The target is an ABM domain-containing protein from an Acidobacteriota bacterium.

Target sequence: MFAGLFLVSLFIVSGGGAQQFPADSEKPVWTMESIKVKPEMFGFTLGHLDDNWMREREEAKRQGAVVSYYRIAEEGNGDSDRSIVLLTEFKNPVAYGTREELFASIRKQRKKLPNNTPGVVRLGRLEDLYEAMTTRVFRDYSDMDNVRLRLLSKK

Starting minibinder sequence: MPDRYRRFRVRTTATFADGTVIRSVRTLSVLAAEDDDDPASIVARVGLFMLLEDLYENYDPGDLGTFTADIEVEELDDD

Structure prediction before any mutation:
Amino acid sequence: MFAGLFLVSLFIVSGGGAQQFPADSEKPVWTMESIKVKPEMFGFTLGHLDDNWMREREEAKRQGAVVSYYRIAEEGNGDSDRSIVLLTEFKNPVAYGTREELFASIRKQRKKLPNNTPGVVRLGRLEDLYEAMTTRVFRDYSDMDNVRLRLLSKK
Amino acid sequence: MPDRYRRFRVRTTATFADGTVIRSVRTLSVLAAEDDDDPASIVARVGLFMLLEDLYENYDPGDLGTFTADIEVEELDDD
């Protein structure tokens, strides 16, 4: 019951219904986008992300809506596909709920920049580079009951 | 600026009240940045989110009940 209600709240927030929940929450909201990358496209996918996703997040961070963002690679077994995990920390549920307008505005401003031949080639479609993509939304784990983090030495 | 990937082994263990244990082991690489964040803390958070994603794919959220998540992170050498 409790875990199910918690997840329903996250889905409702991702659906843009932030006003149905306490909109004044100041806890972060995390998105995790997992991209399964075609075997030969890993380097090109990273380059596309550098030119687009990372630039958008950096500007969103400068504007204060995004607190942090990370690109994580998951190693596969042997020669199998690799996954790229894109993690974004939004400041709070309001920042998460208005993210589409924010990123659309950022992309519009970036289109006003002069054409840069090296950077322009990276404006192609990301979906041509990967086989599958999933997106999940999480509240900060400090709000999760009975979660215990145990870290081994970082050596 | 050259990209550097710090590699981590992330072991996640979910332990349920009925004694069921679910484990996973993943190898994650994080781009080293000049941010103050600790990369080990970030991969631990990703490990938790991946564990939750796996659990919710296999169980209805109302059926999970309370469980303990243990997350162990070890940085790997690249030799």
């Amino acid at each position: 019951m409790f875990a199910g209600l918690f997840l329903v709240s996250l889905f409702i927030v991702s659906g843009g219904g932030a006003q149905q929940f306490p909109a004044d929450s100041e806890k972060p909201v995390w998105t995790m986008e997992s991209i399964k990358v075609k075997p030969e496209m890993f380097g090109f996918t990273l380059g596309h992300l550098d030119d687009n996703w990372m630039r958008e997040r950096e500007e969103a961070k400068r504007q204060g809506a995004v607190v942090s963002y990370y690109r994580i690679a998951e190693e596969g077994n042997g020669d199998s596909d690799r996954s790229i995990v894109l993690l974004t920390e939004f400041k709070n549920p309001v920042a998460y709920g208005t993210r589409e307008e924010l990123f659309a505005s950022i992309r519009k401003q970036r289109k006003k920049l002069p054409n840069n031949t090296p950077g322009v080639v990276r404006l192609g479609r990301l979906e041509d580079l990967y086989e599958a993509m999933t997106t999940r939304v999480f509240r900060d784990y400090s709000d999760m009951d009975n979660v215990r983090l145990r870290l081994l030495s970082k050596k | 600026m050259p990209d550097r990937y710090r590699r981590f082994r992330v072991r996640t263990t979910a332990t349920f009240a009925d004694g069921t244990v679910i484990r996973s082991v993943r190898t994650l690489s994080v781009l080293a940045a000049e941010d103050d964040d600790d990369p080990a803390s970030i991969v631990a958070r990703v490990g938790l989110f991946m564990l939750l994603e796996d659990l919710y794919e296999n169980y209805d959220p109302g059926d999970l009940g309370t469980f303990t998540a243990d997350i162990e992170v070890e940085e790997l050498d690249d030799d």

All structures and binding effects described here are computed rather than measured.

Trial 1 mutates binder Leu48 to Tyr in the helix, where the leucine rests against target Tyr141 and Val147. Carrying this mutation, the modelled complex appears more stable than the starting one, and the variant becomes the running best. Tyrosine keeps both partners, so the gain may come from a broader aromatic side chain covering the same patch more fully.

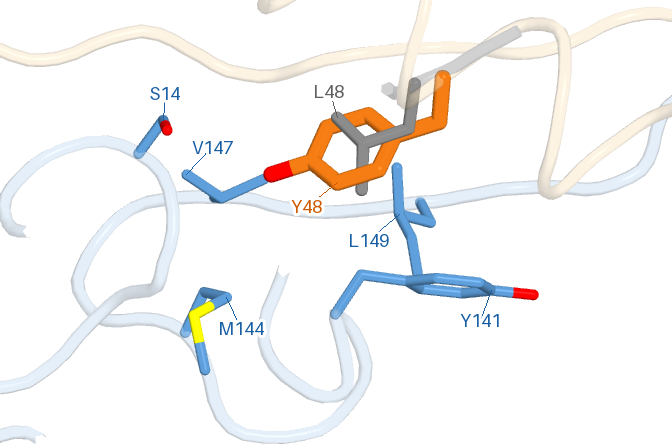
Binder Leu48 to Tyr, with the old side chain in gray, the new one in orange, and target residues including Tyr141, Met144 and Val147 in blue. The close-ups each come from a single predicted structure, whose polar contacts are dashed; a bond that most other predictions lack is treated as absent in the text.

Trial 2 changes binder Leu28 to Glu and Glu74 to Ala. Leu28, in the second strand, lies against target Ile72 and Glu74, while the binder's own Glu74, in the third strand, has no steady contact. Here the pair sharply lowers predicted binding and is dropped. Glu28 loses target Ile72 and sits beside the negative charge of target Glu74. Repulsion and lost hydrophobic packing are likely causes, although the mutations are not tested separately.

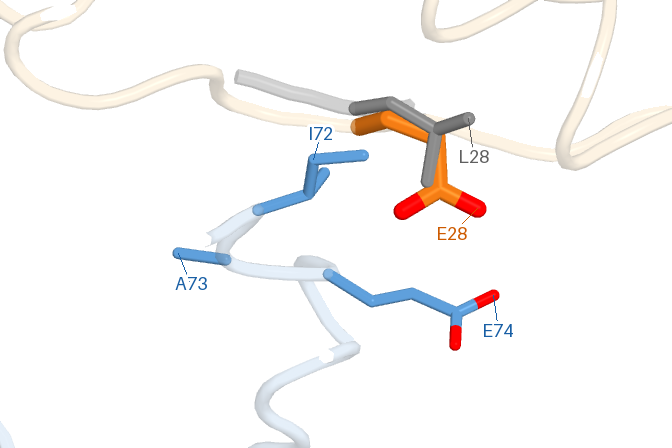
Binder Leu28 to Glu, with target Ile72, Ala73 and Glu74.

Trial 3 combines binder Leu28 to Arg with Tyr56 to Gln. The leucine contacts target Ile72 and Glu74, and the helical tyrosine contacts target Val13. Introducing both is expected to lower binding, so neither is kept. Arg28 retains only Ile72, Gln56 has no lasting partner, and the binder shifts, gaining packing elsewhere but losing the salt bridge from its Arg45 to target Asp140. Either mutation could be responsible.

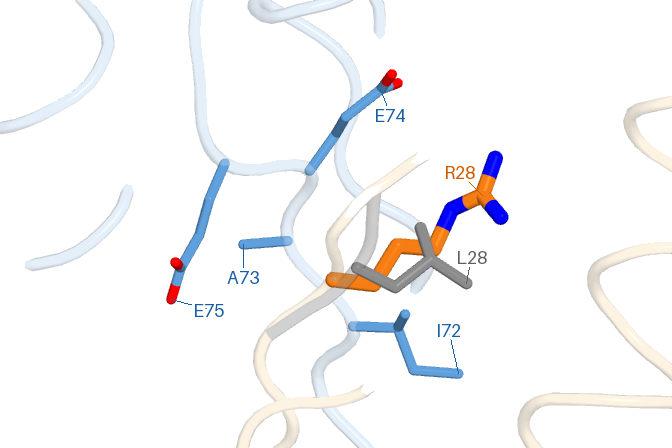
Binder Leu28 to Arg, beside target Ile72, Ala73, Glu74 and Glu75.

Trial 4 mutates binder Ser41 to Glu at a helix position that only grazes target Leu151. With this mutation, the predicted complex appears about as stable as the running best, which stays in place. Glutamate brushes target Leu149 instead, suggesting that the position is too peripheral for the change to matter.

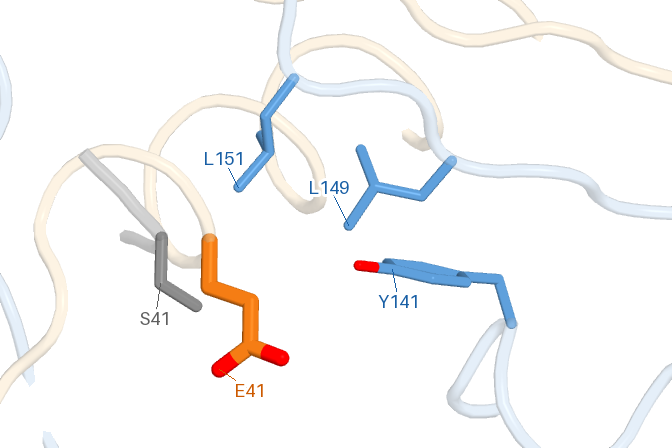
Binder Ser41 to Glu, with target Tyr141, Leu149 and Leu151.

Trial 5 changes binder Arg7 to His and Asp70 to His. Arg7, in a loop, forms a salt bridge with target Glu75, and Asp70, in the third strand, lightly contacts target Arg148 and Arg150. Here the mutations lower computed binding and are discarded. His7 loses the bridge, His70 only skims target Arg148, and in a shifted pose binder Arg45 leaves target Tyr141. Mostly neutral histidines probably complement these charged sites less well, though their separate costs are unknown.

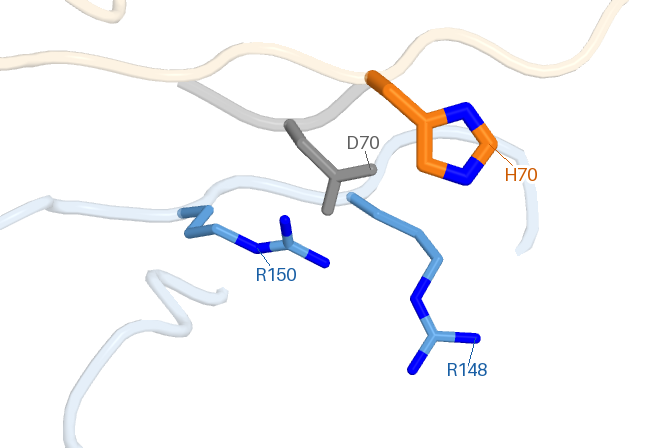
Binder Asp70 to His, near target Arg148 and Arg150.

Trial 6 mutates binder Ser29 to Ala in the second strand, where its backbone hydrogen-bonds to that of target Ala73. Introducing alanine is predicted to leave binding intact, and the running best keeps serine. The bond persists, as it needs no particular side chain. Binder Asp37 gains a hydrogen bond and packing with target Tyr70, without evident benefit.

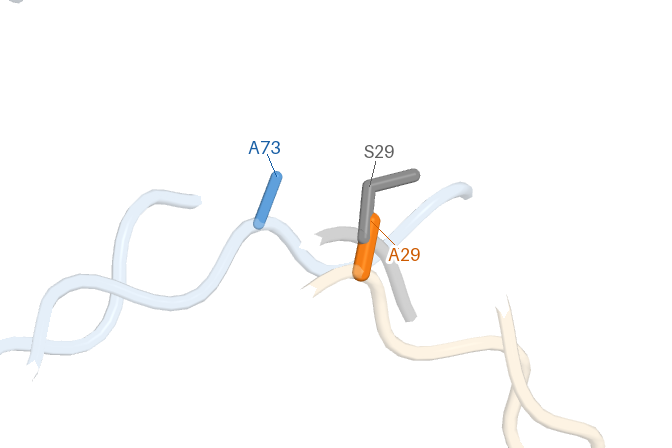
Binder Ser29 to Ala, with target Ala73.

Trial 7 pairs binder Tyr5 to Ala with Phe49 to Leu. Tyr5 is a loop residue without a steady partner, while Phe49 extends from the helix to target Trp30, Met32, Leu87 and Phe138. Carrying both mutations, the modelled complex appears far less stable than the running best, and they are rejected. Leu49 reaches only Met32 and Phe138, and new polar links from binder Glu34 and Asp37 to target Lys61 and Tyr70 do not compensate. Leucine probably underfills this hydrophobic pocket, although a cost from Ala5 cannot be excluded.

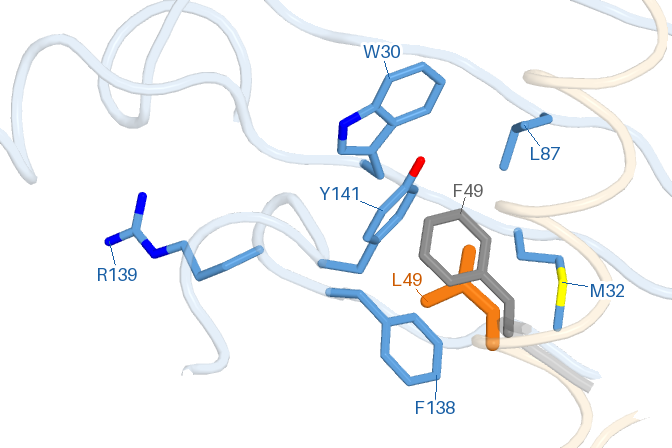
Binder Phe49 to Leu, among target residues including Trp30, Met32, Leu87 and Phe138.

Trial 8 changes binder Leu31 to Ile and Gly65 to Thr, both in loops. Leu31 leans on target Arg71, and Gly65 has no regular contact. Here the pair raises predicted binding and joins Tyr48 in the running best. Ile31 nestles against target Leu46, Arg71, Ile72 and Ala73 and forms a backbone hydrogen bond with Arg71. Thr65 stays unengaged, while binder Glu75 gains packing against target Lys154. Beta-branched isoleucine may favor an extended backbone that pairs with the target strand, but the gain can be assigned only to the two mutations together.

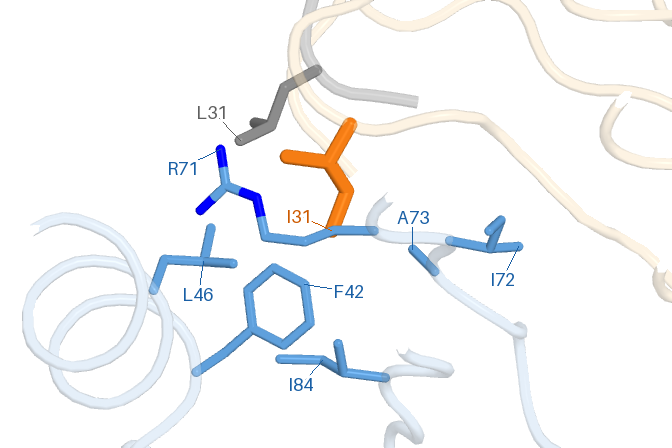
Binder Leu31 to Ile, with target residues including Leu46, Arg71, Ile72 and Ala73.

Trial 9 combines binder Thr27 to Ile with Thr68 to Asp. In the second strand, Thr27 meets target Glu75 through packing and a backbone hydrogen bond; in the third, Thr68 grazes target Asn146 and Arg148. Introducing both is expected to leave binding much the same, and neither is adopted. Ile27 preserves the threonine's contacts, and Asp68 brushes only Asn146. Binder Asp70 switches its salt bridge from target Arg148 to Arg150, plausibly an even exchange.

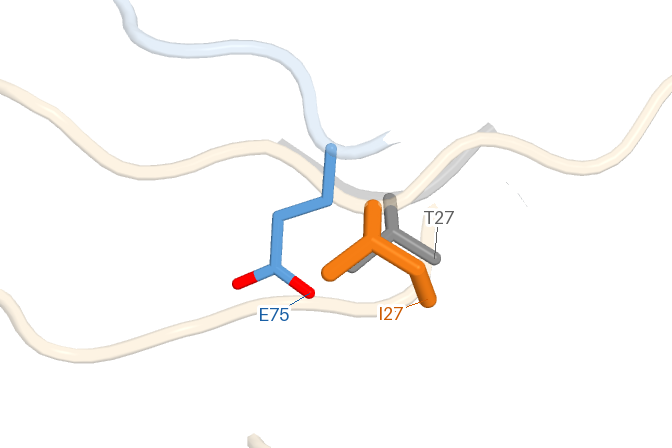
Binder Thr27 to Ile, beside target Glu75.

Trial 10 changes binder Ala69 to Val and Asp77 to Pro. Ala69, in the third strand, bonds to the backbone of target Asn146 and Arg148 and touches Val147, while Asp77, in the tail, skims target Lys154. With these mutations, the computed complex appears about as stable as the running best, which is retained. The backbone bonds survive, perhaps explaining the tolerance. Contacts with target Val147 and Lys154 fall away at the mutated positions, binder Glu75 stops packing against Lys154, and binder Ile71 gains target Tyr141.

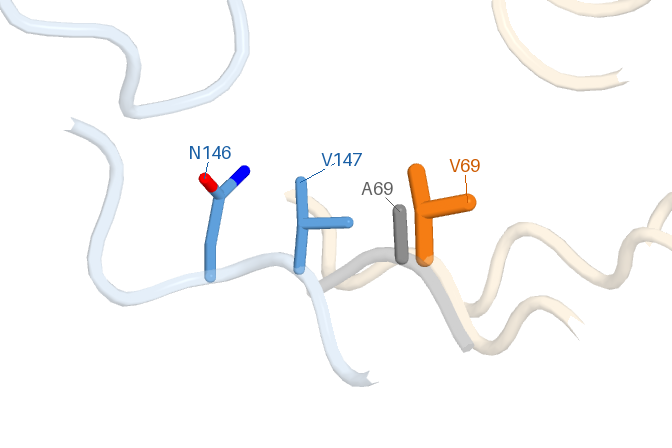
Binder Ala69 to Val, with target Asn146 and Val147.

Trial 11 mutates binder Thr27 to Val, at the strand position paired with target Glu75. Here the mutation keeps predicted binding steady and is not carried forward. Valine, similar in shape, maintains both the packing and the backbone bond, so the threonine hydroxyl seems dispensable.

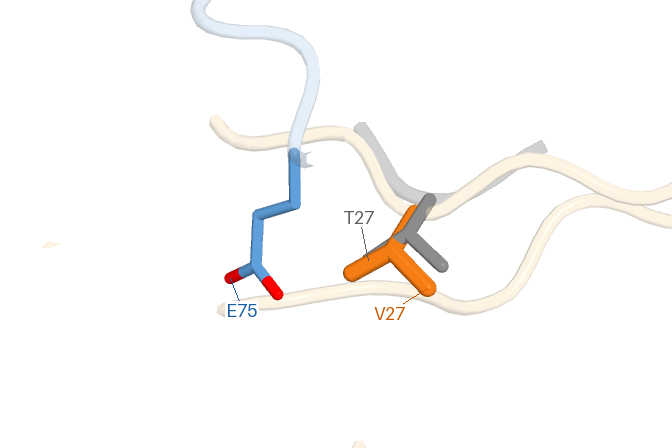
Binder Thr27 to Val, next to target Glu75.

Trial 12 mutates binder Asp54 to Tyr at a helix position with no persistent target contact. Introducing tyrosine is predicted to leave binding intact, and the running best stands. The ring finds no partner either, which probably explains the result. Binder Ala69 loses its packing with target Val147 at no apparent cost.

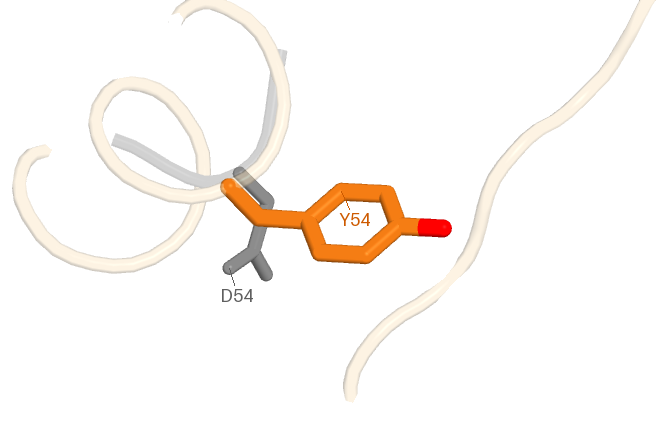
Binder Asp54 to Tyr, with no target residue close enough to be drawn.

Trial 13 changes binder Leu64 to Pro in a loop, where leucine does not steadily engage the target. Carrying proline, the modelled complex appears about as stable as the running best and does not replace it. Pro64 makes only glancing contact with target Asn146, so the loop seems to accept a more rigid residue without gaining from it.

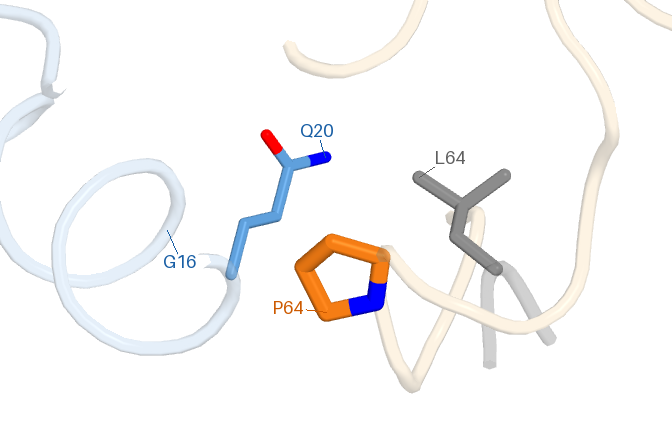
Binder Leu64 to Pro, with target Gly16 and Gln20.

Trial 14 mutates binder Glu74 to Asn in the third strand, where the glutamate now rests on target Leu152. Here the mutation holds computed binding steady and is set aside. Asparagine keeps that contact, which apparently needs no charge. Elsewhere, binder Tyr48 gains packing with target Met144, and binder Glu72 loses packing with target Arg150.

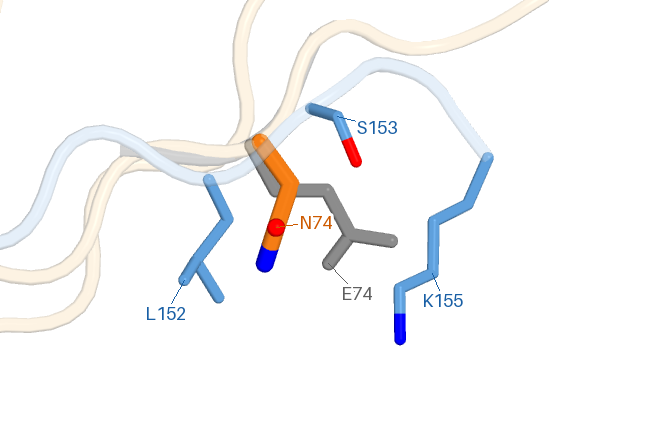
Binder Glu74 to Asn, near target Leu152, Ser153 and Lys155.

Trial 15 changes binder Asp3 to Arg in the N-terminal loop, where aspartate has no steady partner. Introducing arginine is expected to lower binding, so aspartate stays. Arg3 just reaches target Leu46, while binder Tyr48 loses target Tyr141 and binder Tyr56 gains target Leu10. The lost aromatic packing may matter, but the contacts do not show how the charge reversal causes it.

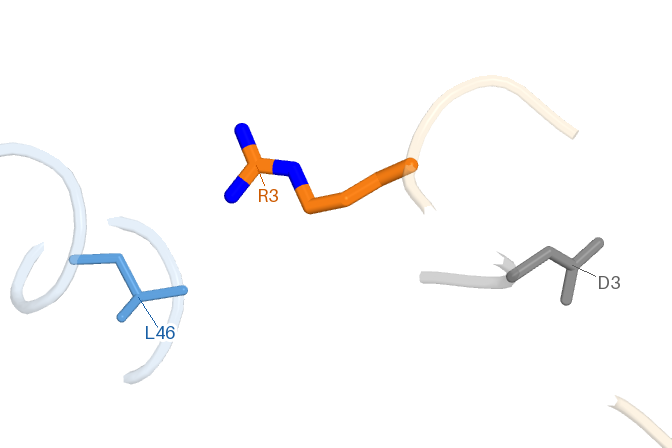
Binder Asp3 to Arg, with target Leu46 and the old binder laid onto the new pose.

Trial 16 combines binder Asp38 to Arg with Leu64 to Pro, at loop positions that both lack regular target contacts. With this pair, the predicted complex appears less stable than the running best, and the variant is dropped. Arg38 lies against target Trp30 and forms a salt bridge with target Glu89, while Pro64 grazes target Asn146. The pose shifts, and although binder Ser29 and Val30 gain contacts, Ile31 loses target Leu46 and Arg71, including the backbone bond. Since Pro64 alone is neutral, Arg38 is the likely cause, perhaps drawing the binder out of a better fit.

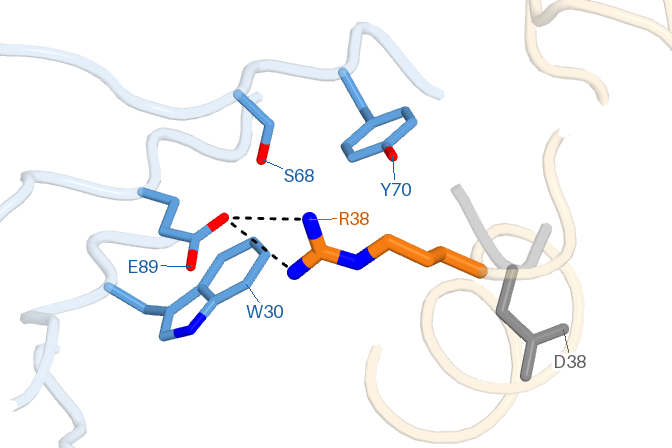
Binder Asp38 to Arg, with target Trp30, Ser68, Tyr70 and Glu89 and the old binder laid onto the new pose.

Trial 17 pairs binder Tyr5 to Phe with Ala69 to Val. The loop tyrosine has no lasting contact, and the alanine pairs with the backbone of target Asn146 and Arg148 while touching Val147. Here the mutations keep predicted binding level, and neither is retained. Phe5 remains unengaged and Val69 keeps all of the alanine's contacts, though binder Glu72 loses packing with target Arg150. As in trial 10, the strand pairing seems to accommodate either small side chain.

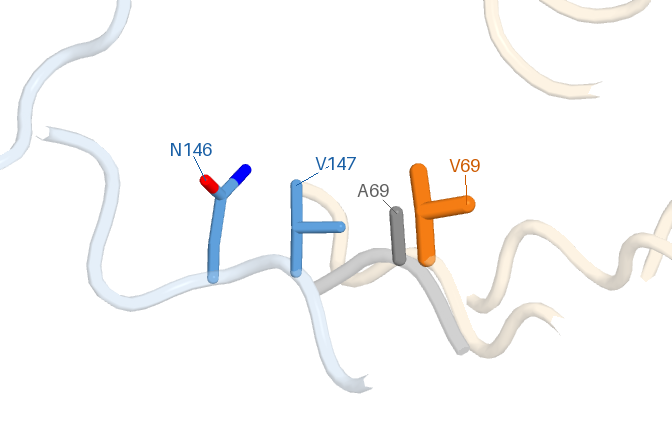
Binder Ala69 to Val, beside target Asn146 and Val147.

Trial 18 changes binder Thr27 to Val and Glu53 to Lys. Thr27 pairs with target Glu75, and the helical Glu53 lies against target Arg136 in a salt bridge. Introducing both is predicted to lower binding, and they are discarded. Val27 keeps its contacts, but Lys53 has no steady partner. The binder shifts, and among other changes its Ile31 trades target Leu46, Ile72 and Ala73 for Met54. Because Val27 alone is neutral, the loss probably comes from reversing the charge that faces target Arg136.

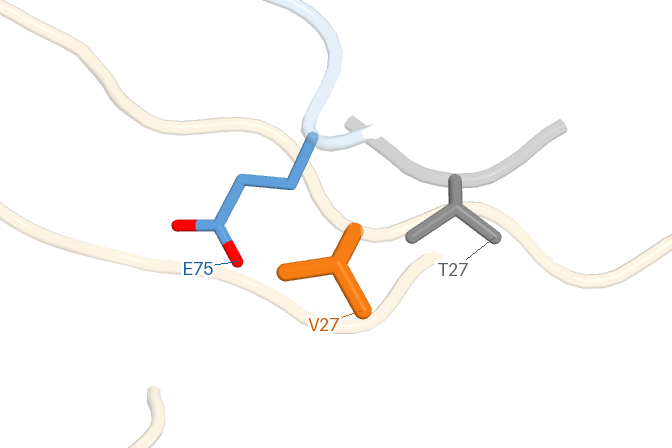
Binder Thr27 to Val, with target Glu75.

Trial 19 combines binder Glu57 to Tyr with Leu76 to Met. Glu57, in the helix, also forms a salt bridge with target Arg136, and Leu76, in the tail, brushes target Lys154. Carrying both, the modelled complex appears about as stable as the running best, which remains unchanged. Tyr57 lies against Arg136, and Met76 has no steady contact. Packing an aromatic ring on the arginine may offset the lost bridge.

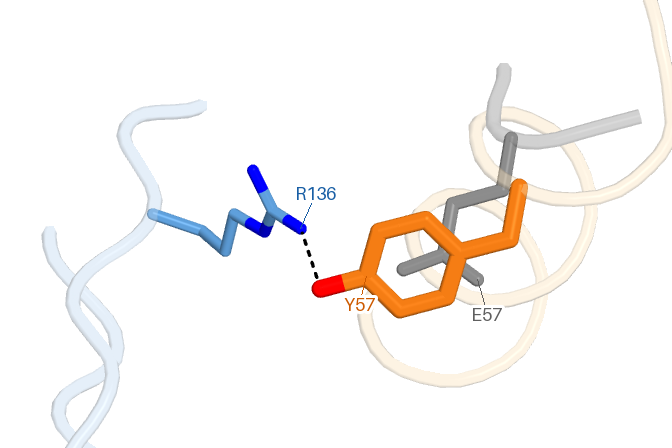
Binder Glu57 to Tyr, next to target Arg136.

The best design overall comes from trial 8 and carries Leu31 to Ile, Leu48 to Tyr and Gly65 to Thr. It is predicted to bind better than the starting design, and its interface is modelled with confidence.

Final sequence: MPDRYRRFRVRTTATFADGTVIRSVRTLSVIAAEDDDDPASIVARVGYFMLLEDLYENYDPGDLTTFTADIEVEELDDD

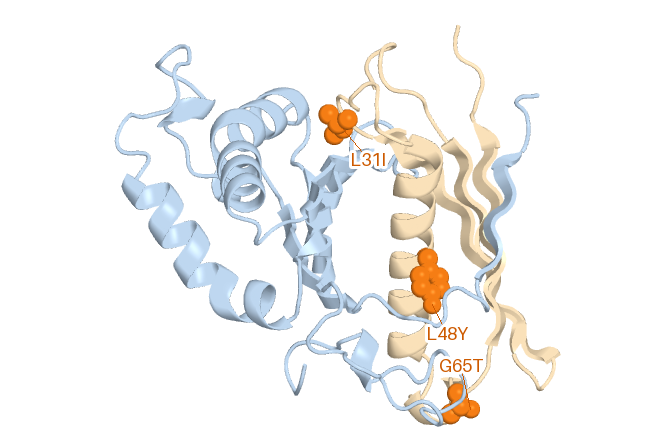
The whole final complex, with the target in pale blue, the binder in pale orange and the side chains that differ from the start as orange spheres.

The predictions favor a binder that pairs with two stretches of target backbone and lays a helix on the target's hydrophobic surface. Binder Thr27, Ser29 and Ile31 bond to target Glu75, Ala73 and Arg71, while binder Ala69, Ile71 and Val73 follow the target from Asn146 to Leu152. Binder positions 27, 29 and 69 tolerate the modest substitutions tried, all of which preserve this pairing.

The side-chain preferences are partly inferred from paired mutations. On the binder, they point to a large aromatic residue at 49 for the pocket around target Trp30 and Phe138, tyrosine at 48 against target Tyr141 and Val147, a hydrophobic residue at 28 over target Ile72, and isoleucine at 31 near target Leu46. Around this core, the models favor an acidic residue at 53 facing target Arg136, and probably arginine at 7 facing target Glu75 and aspartate at 70 near target Arg148 and Arg150.

The predictions argue against a charged residue at binder position 28, a smaller one at 49, and a positive charge at 3, 38 or 53. They also suggest that a new salt bridge is not worth having if it displaces the existing packing and backbone pairing.